The binder covered a patch of a bacterial ketosteroid isomerase-like protein made up of histidine-bearing loops, a neighbouring strand and an acidic stretch of helix.

Target sequence: MSETERDTETQVLAAADALIDAFARHDRDVYFAAFAADASFVFHHVSEPLPTRAAYEALWRQWEREDGFRVLGCESRARSVQCIGDVALFVHNVRTRVATHAGSETLDERETIAFAKRGGQWLAVHEHLSPHACTAVHDAVNESEVCA

Starting minibinder, 81 residues in three helices: NRDEEIVDAYRSLARQTYIYINNEFAHSGDKAAVRRFAEKVLRALAAVMEATKDKKDEKSKALYRTAKHYHRKIKKLYDQN

Structure prediction before any mutation:
């Protein structure tokens, strides 16, 4: 790995750390500022892709109002960075504690965040979130297709 | 402990069932089938709520909260579709 690639990887890891830390604290302002305005999102628990940061932010506020949504903590591990031109792919396993009106839950997920350098900053431009493992619900629903 | 495992499993099952119904209402070519399934799920959640509403142990209270929460979310999807 060249020195320039190592410097880029270090910068991307720092951007990812800042994003994850803000998410873990439920700090909406810092968390959403880590994304480009035109960022897009694919979440396994949301039925359609979200085409902008504003769309995700609106959904997040809806979760707060309707579900009592709060992030209680977030742990990142098995982290890797792959630089492809002026884009960097950050991949990690993420364990999130969330609260809702149902109580608290621990979610194990895999996440890819694409970063691009904008105005001298590494901003997230795309996030793909998938489940870490297939759940028993998928196996138990024998009259319906569980894979989208 | 066993009670916590049961509550965690139920909460996970209820969450995944909600996610499934949400995606099916968005993408299925047979929305009537999705509505019928959602009706069955709503009745099952209501049954858990009824069985636990007057219980004072922590497991029953957690099951009640979980069933109530997902009943509300699934009912909203059902009414919108």
């Amino acid at each position: 790995m060249s020195e320039t690639e190592r410097d880029t990887e270090t910068q991307v890891l720092a951007a990812a750390d800042a994003l994850i830390d803000a998410f873990a604290r439920h700090d909406r302002d810092v968390y959403f500022a880590a994304f480009a305005a035109d960022a897009s999102f694919v979440f396994h628990h949301v039925s359609e892709p979200l085409p902008t940061r504003a769309a995700y932010e609106a959904l997040w506020r809806q979760w707060e109002r309707e579900d009592g949504f709060r992030v209680l903590g977030c742990e990142s591990r098995a982290r890797s960075v792959q630089c492809i031109g002026d884009v960097a792919l950050f991949v990690h396993n993420v364990r999130t504690r969330v609260a809702t009106h149902a109580g608290s839950e621990t979610l194990d997920e895999r996440e890819t965040i694409a970063f691009a350098k904008r105005g001298g900053q590494w901003l997230a431009v795309h996030e793909h979130l998938s489940p870490h493992a297939c759940t028993a619900v998928h196996d138990a629903v024998n009259e319906s297709e569980v894979c989208a | 402990n066993r009670d916590e495992e049961i509550v965690d499993a139920y909460r996970s099952l209820a969450r995944q069932t909600y996610i499934y119904i949400n995606n099916e209402f968005a993408h299925s070519g047979d929305k009537a089938a999705v509505r019928r399934f959602a009706e069955k799920v709503l009745r099952a959640l209501a049954a858990v709520m009824e069985a636990t509403k007057d219980k004072k142990d922590e497991k029953s209270k957690a099951l009640y909260r979980t069933a109530k929460h997902y009943h509300r979310k699934i009912k909203k999807l059902y009414d919108q579709n």

All structures and outcomes here were predicted rather than measured, and real binding may differ.

At the start, binder R11 on helix 1 hydrogen-bonded to the backbone of target A102 and S104. Further along, binder R15 lay against target L107, binder I19 against target H45, and binder H27 hydrogen-bonded to target S47 and E48. On helix 3, binder H69 rested on target D67, H101 and A102, while binder R72, K73 and K76 formed salt bridges with the target's acidic pair, E66 and D67. Each trial mutated the best design so far, called the baseline.

## Trial 1: position 48

V to I at position 48 was computed to be about neutral for binding, and the baseline stayed. Neither side chain made steady contact with the target from this helix 2 site, so the extra carbon apparently had little to act on.

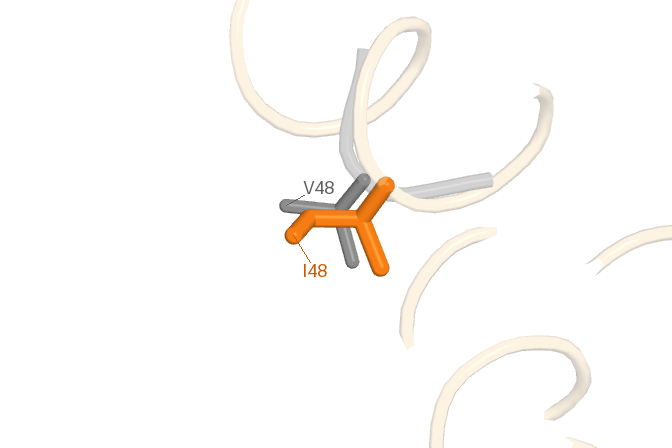
V to I at binder position 48, with the old side chain gray and the new one orange; target residues, blue in other close-ups, are too distant to appear. Only one of the repeated predictions is pictured each time, with dashes for its possible hydrogen bonds; the discussion ignores those that don't recur across predictions.

## Trial 2: positions 17 and 72

With T to W at position 17 and R to M at position 72, predicted binding fell sharply. Binder T17, on helix 1, had no steady target contact, but R72 had held target D67 by a salt bridge and the E66 backbone by a hydrogen bond. Methionine's side chain can replace neither, though the bulky tryptophan may also have interfered. The variant could not be placed reliably and was dropped.

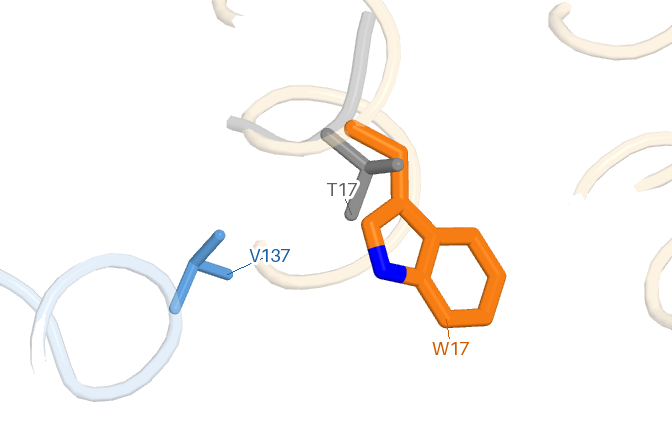
T to W at binder position 17, overlaid on the earlier pose beside target V137.

## Trial 3: positions 11 and 13

What R to F at position 11 and L to R at position 13 did to predicted binding was weaken it greatly, and neither was kept. Phenylalanine cannot donate the hydrogen bonds that binder R11 gave to target A102 and S104, a plausible cost. Binder L13, also on helix 1, had no steady partner. The new pose was uncertain, and the two effects could not be separated.

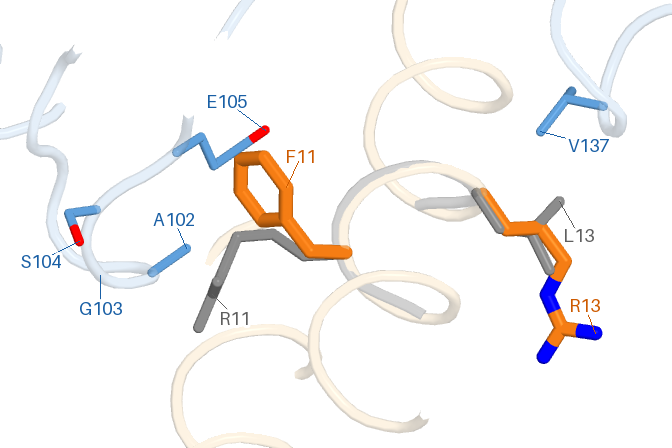
R to F at binder position 11 and L to R at 13, overlaid on the earlier pose with target A102 through E105 and V137.

## Trial 4: position 16

The modelled effect of Q to E at position 16 was much reduced target engagement, so the baseline stood. This mutation put a negative charge on helix 1. Binder Q16 had no lasting target contact and the variant had no dependable pose, so the contacts did not explain the loss.

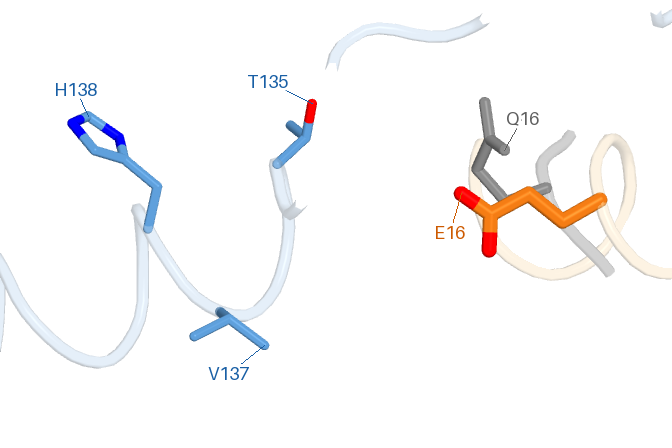
Q to E at binder position 16, near target T135, V137 and H138.

## Trial 5: positions 13 and 16

The binder with L to R at position 13 and Q to E at position 16 was expected to bind more tightly than the baseline, and both mutations were carried forward. Neither original residue had steadily engaged the target. Now binder R13 formed a salt bridge with E143 in the target's C-terminal tail, and binder E16 grazed target A136.

Only R13 distinguished this design from trial 4, so arginine helped when E16 was present, probably by pairing with the acidic tail. Whether E16 contributed anything remained open.

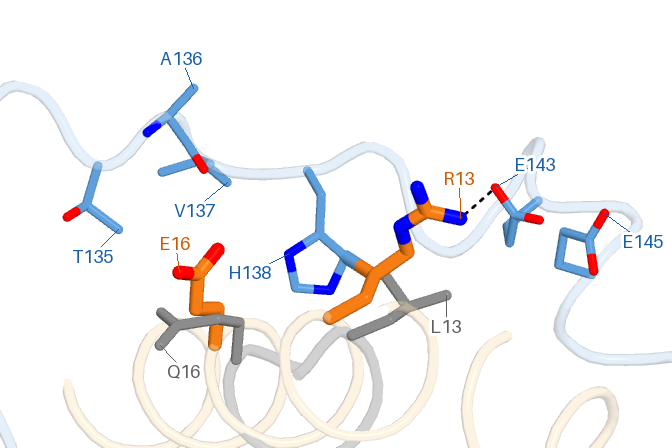
L to R at binder position 13 and Q to E at 16, with target T135 through H138, E143 and E145.

## Trial 6: positions 40 and 45

Once the binder acquired K to F at position 40 and L to M at position 45, the predicted complex was far less stable, and the pair was discarded. On helix 2, K40 had no regular target partner and L45 only brushed target V146. Such sparse contacts, and an unresolved new pose, left the cause unclear.

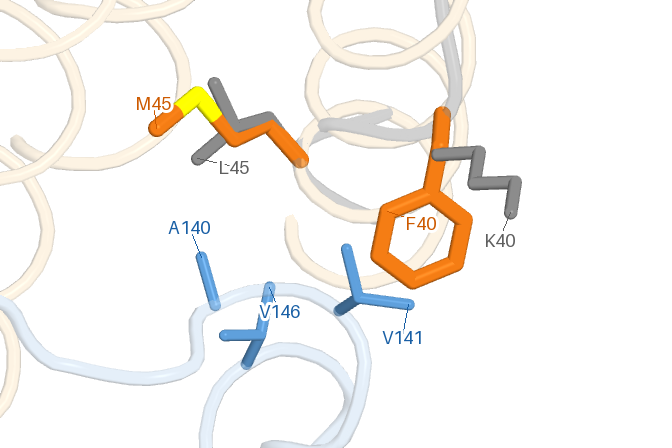
K to F at binder position 40 and L to M at 45, overlaid on the earlier pose with target A140, V141 and V146.

## Trial 7: position 10

Y to F at position 10 was computed to be strongly negative for binding and was not kept. Binder Y10, on helix 1, had leaned on target V146, whereas the variant found no convincing placement. Phenylalanine retains the ring and lacks only the hydroxyl, so that nonpolar contact did not account for so large a drop.

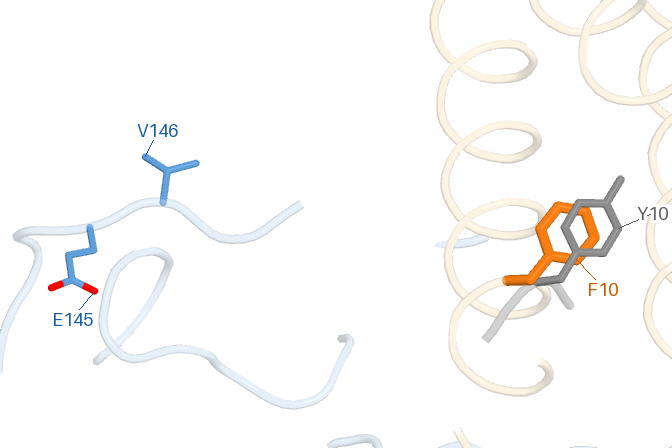
Y to F at binder position 10, beside target E145 and V146.

## Trial 8: positions 17 and 69

With T to H at position 17 and H to K at position 69, modelled binding dropped far below the baseline, which was retained. Binder T17 had no steady contact to lose, while H69 had nestled against target D67, H101 and A102. A flexible lysine might fill that site less well than a ring, despite the nearby acid. The pose was uncertain, however, and either mutation could have been responsible.

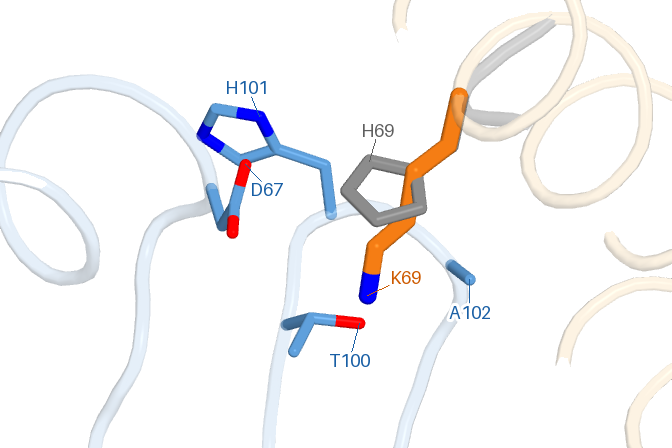
H to K at binder position 69, overlaid on the earlier pose with target D67, T100, H101 and A102.

## Trial 9: positions 13 and 23

R to F at position 13 and N to H at position 23 greatly weakened predicted binding and were set aside. Binder N23, on helix 1, had only skimmed target H44, V46 and S47. Removing the salt bridge from binder R13 to target E143 seemed the likelier cost, although no reliable pose or single mutation confirmed it.

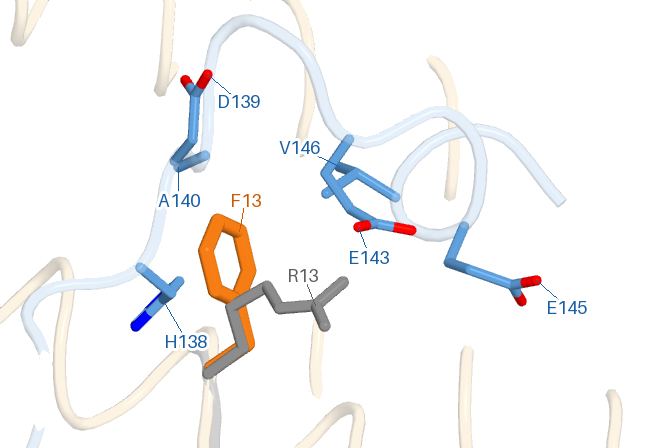
R to F at binder position 13, overlaid on the earlier pose with target H138 through A140, E143, E145 and V146.

## Trial 10: position 22

The predicted effect of N to L at position 22 was improved target engagement, and this design became the baseline. On helix 1, asparagine had made only glancing contact with target H45 and S47. Leucine settled against target V46 and S47, and binder I19 gained contact with target H44. A larger, nonpolar side chain probably suited the valine and seated the helix more closely on this loop.

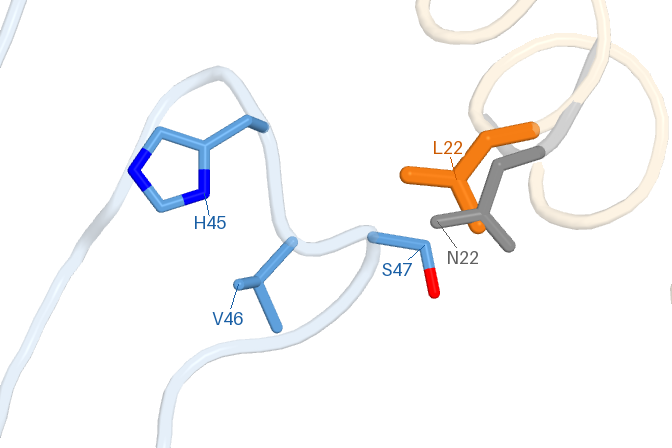
N to L at binder position 22, with target H45, V46 and S47.

## Trial 11: positions 13 and 71

The binder with R to E at position 13 and H to Y at position 71 was expected to bind far less tightly and was dropped. In the current baseline, R13 lay against target A140, hydrogen-bonded to its backbone and paired with target E145. Reversing the charge plausibly turned attraction into repulsion. Binder H71, on helix 3, had no steady target contact, but its mutation could have contributed, and the new pose was unreliable.

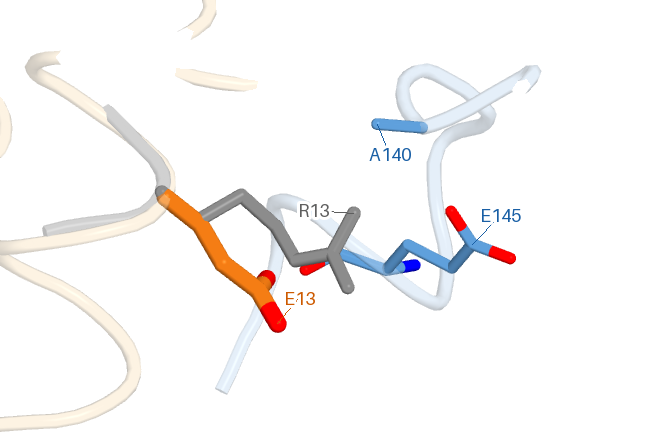
R to E at binder position 13, overlaid on the earlier pose with target A140 and E145.

## Trial 12: position 22

When the binder acquired L to V at position 22, the modelled complex became far less stable, with no well-defined pose, so leucine stayed. Valine is shorter and may not have reached target V46 and S47; it also branches near the backbone, which suits helices less well. Being nonpolar was apparently not enough.

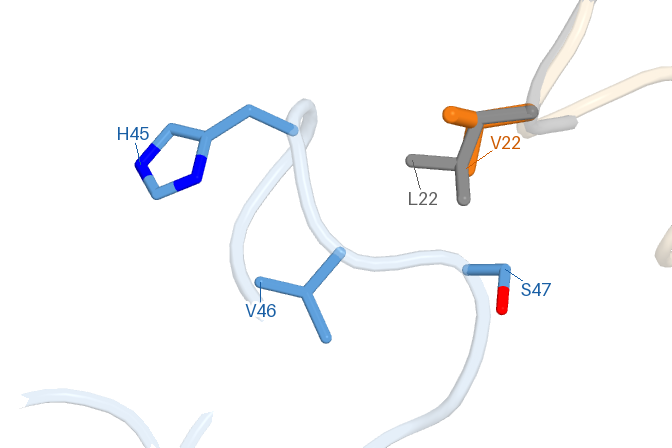
L to V at binder position 22, overlaid on the earlier pose with target H45, V46 and S47.

## Trial 13: positions 23 and 41

N to F at position 23 with V to I at position 41 was computed to be very unfavorable for binding, leaving the baseline unchanged. Binder N23 by now hydrogen-bonded to the backbone of target H44, and binder V41, on helix 2, touched target V141. Losing that bond or crowding either site could explain the result, but the variant's own contacts could not be established.

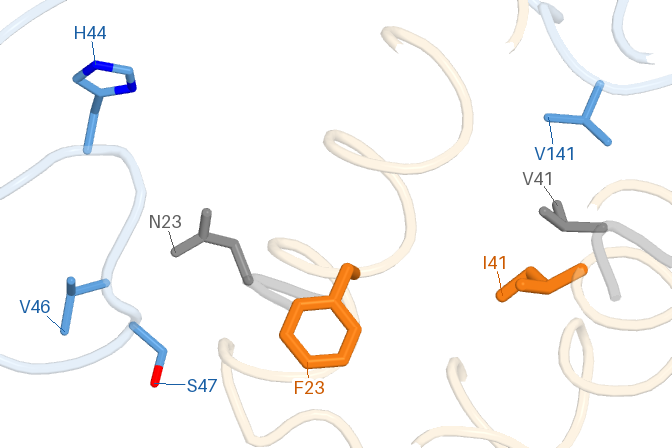
N to F at binder position 23 and V to I at 41, overlaid on the earlier pose with target H44, V46, S47 and V141.

## Trial 14: positions 56 and 69

With K to D at position 56 and H to F at position 69, predicted binding rose, and both mutations entered the baseline. Position 56, in a binder loop, had no steady target contact before or after. Binder H69 had most recently touched target D67 and A102; phenylalanine covered these plus T100 and H101. Binder R13 also gained contact with target V141. Broader packing by the larger, nonpolar ring was a plausible reason, though neither mutation was tested alone.

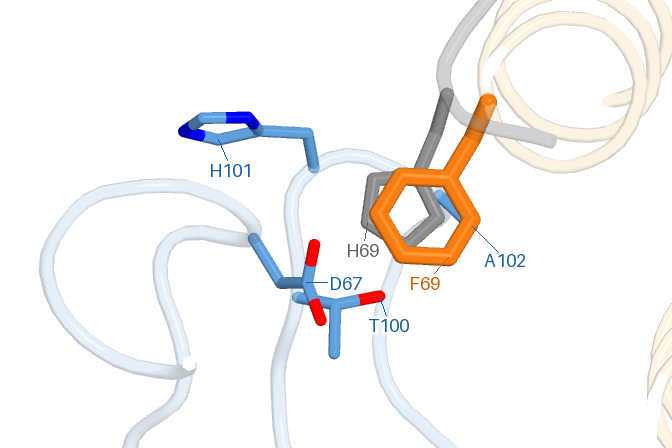
H to F at binder position 69, with target D67, T100, H101 and A102.

## Trial 15: position 10

Y to F at position 10, tried on this later baseline, left predicted binding about as it was and was not adopted. Tyrosine had rested on target V141 and V146, whereas phenylalanine held no steady contact. The same mutation had been very costly in trial 7, so the changes kept since then may have made the interface less dependent on this site.

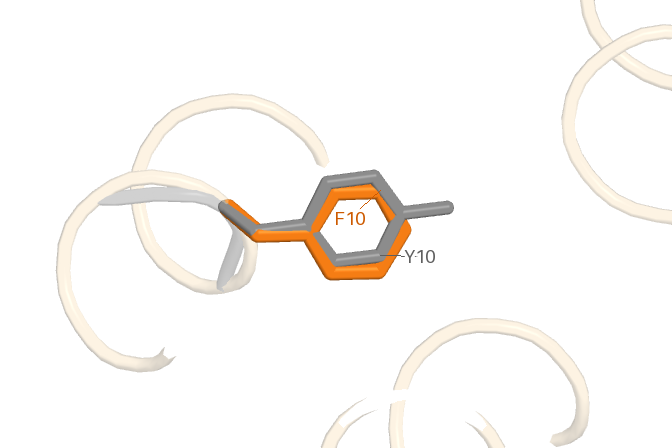
Y to F at binder position 10, with the old binder overlaid on the new pose and no target residue near enough to draw.

## Trial 16: position 10

After Y to W at position 10, modelled target engagement was comparable to the baseline, and tyrosine remained. Tryptophan kept the contact with target V146 but not V141, so its larger ring brought no evident advantage.

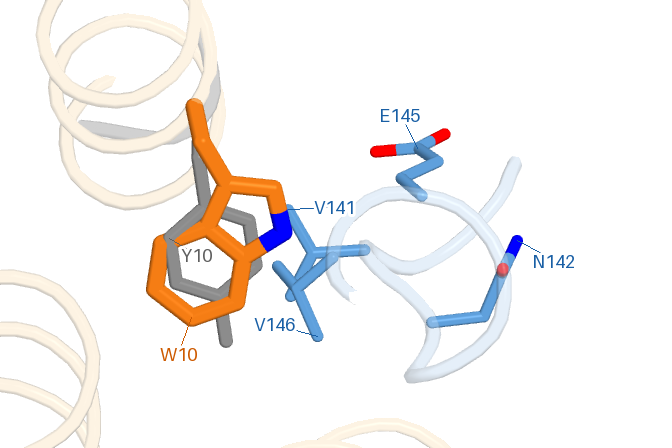
Y to W at binder position 10, with target V141, N142, E145 and V146.

## What the predictions favored

The best design came from trial 14 and was predicted to bind far better than the start. It carried L to R at position 13, Q to E at 16, N to L at 22, K to D at 56 and H to F at 69.

Final sequence: NRDEEIVDAYRSRARETYIYILNEFAHSGDKAAVRRFAEKVLRALAAVMEATKDKDDEKSKALYRTAKFYHRKIKKLYDQN

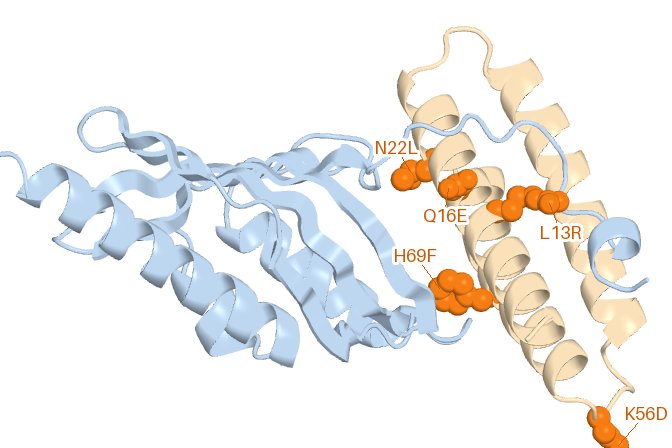
The whole final complex, with the target pale blue, the binder pale orange and side chains that differ from the start as orange spheres.

On binder helix 1, the predictions favored arginine at 13, alongside E16, facing the target's acidic tail, and leucine at 22 against target V46 and S47. Hydrogen-bond donors at binder positions 11, 23 and 27 held the target's backbone. Tyrosine was the safest choice at 10, although the final design tolerated other aromatic rings.

On binder helix 3, the favored design placed phenylalanine at 69 against target T100 through A102 and kept positive side chains at 72, 73 and 76 opposite target E66 and D67.

The predictions argued against valine at binder position 22 and against E16 without R13. Less certainly, because those mutations came in pairs, they also argued against lysine at 69, large rings at 17, and removing the charge or hydrogen bonding of binder R11, R13, N23 or R72.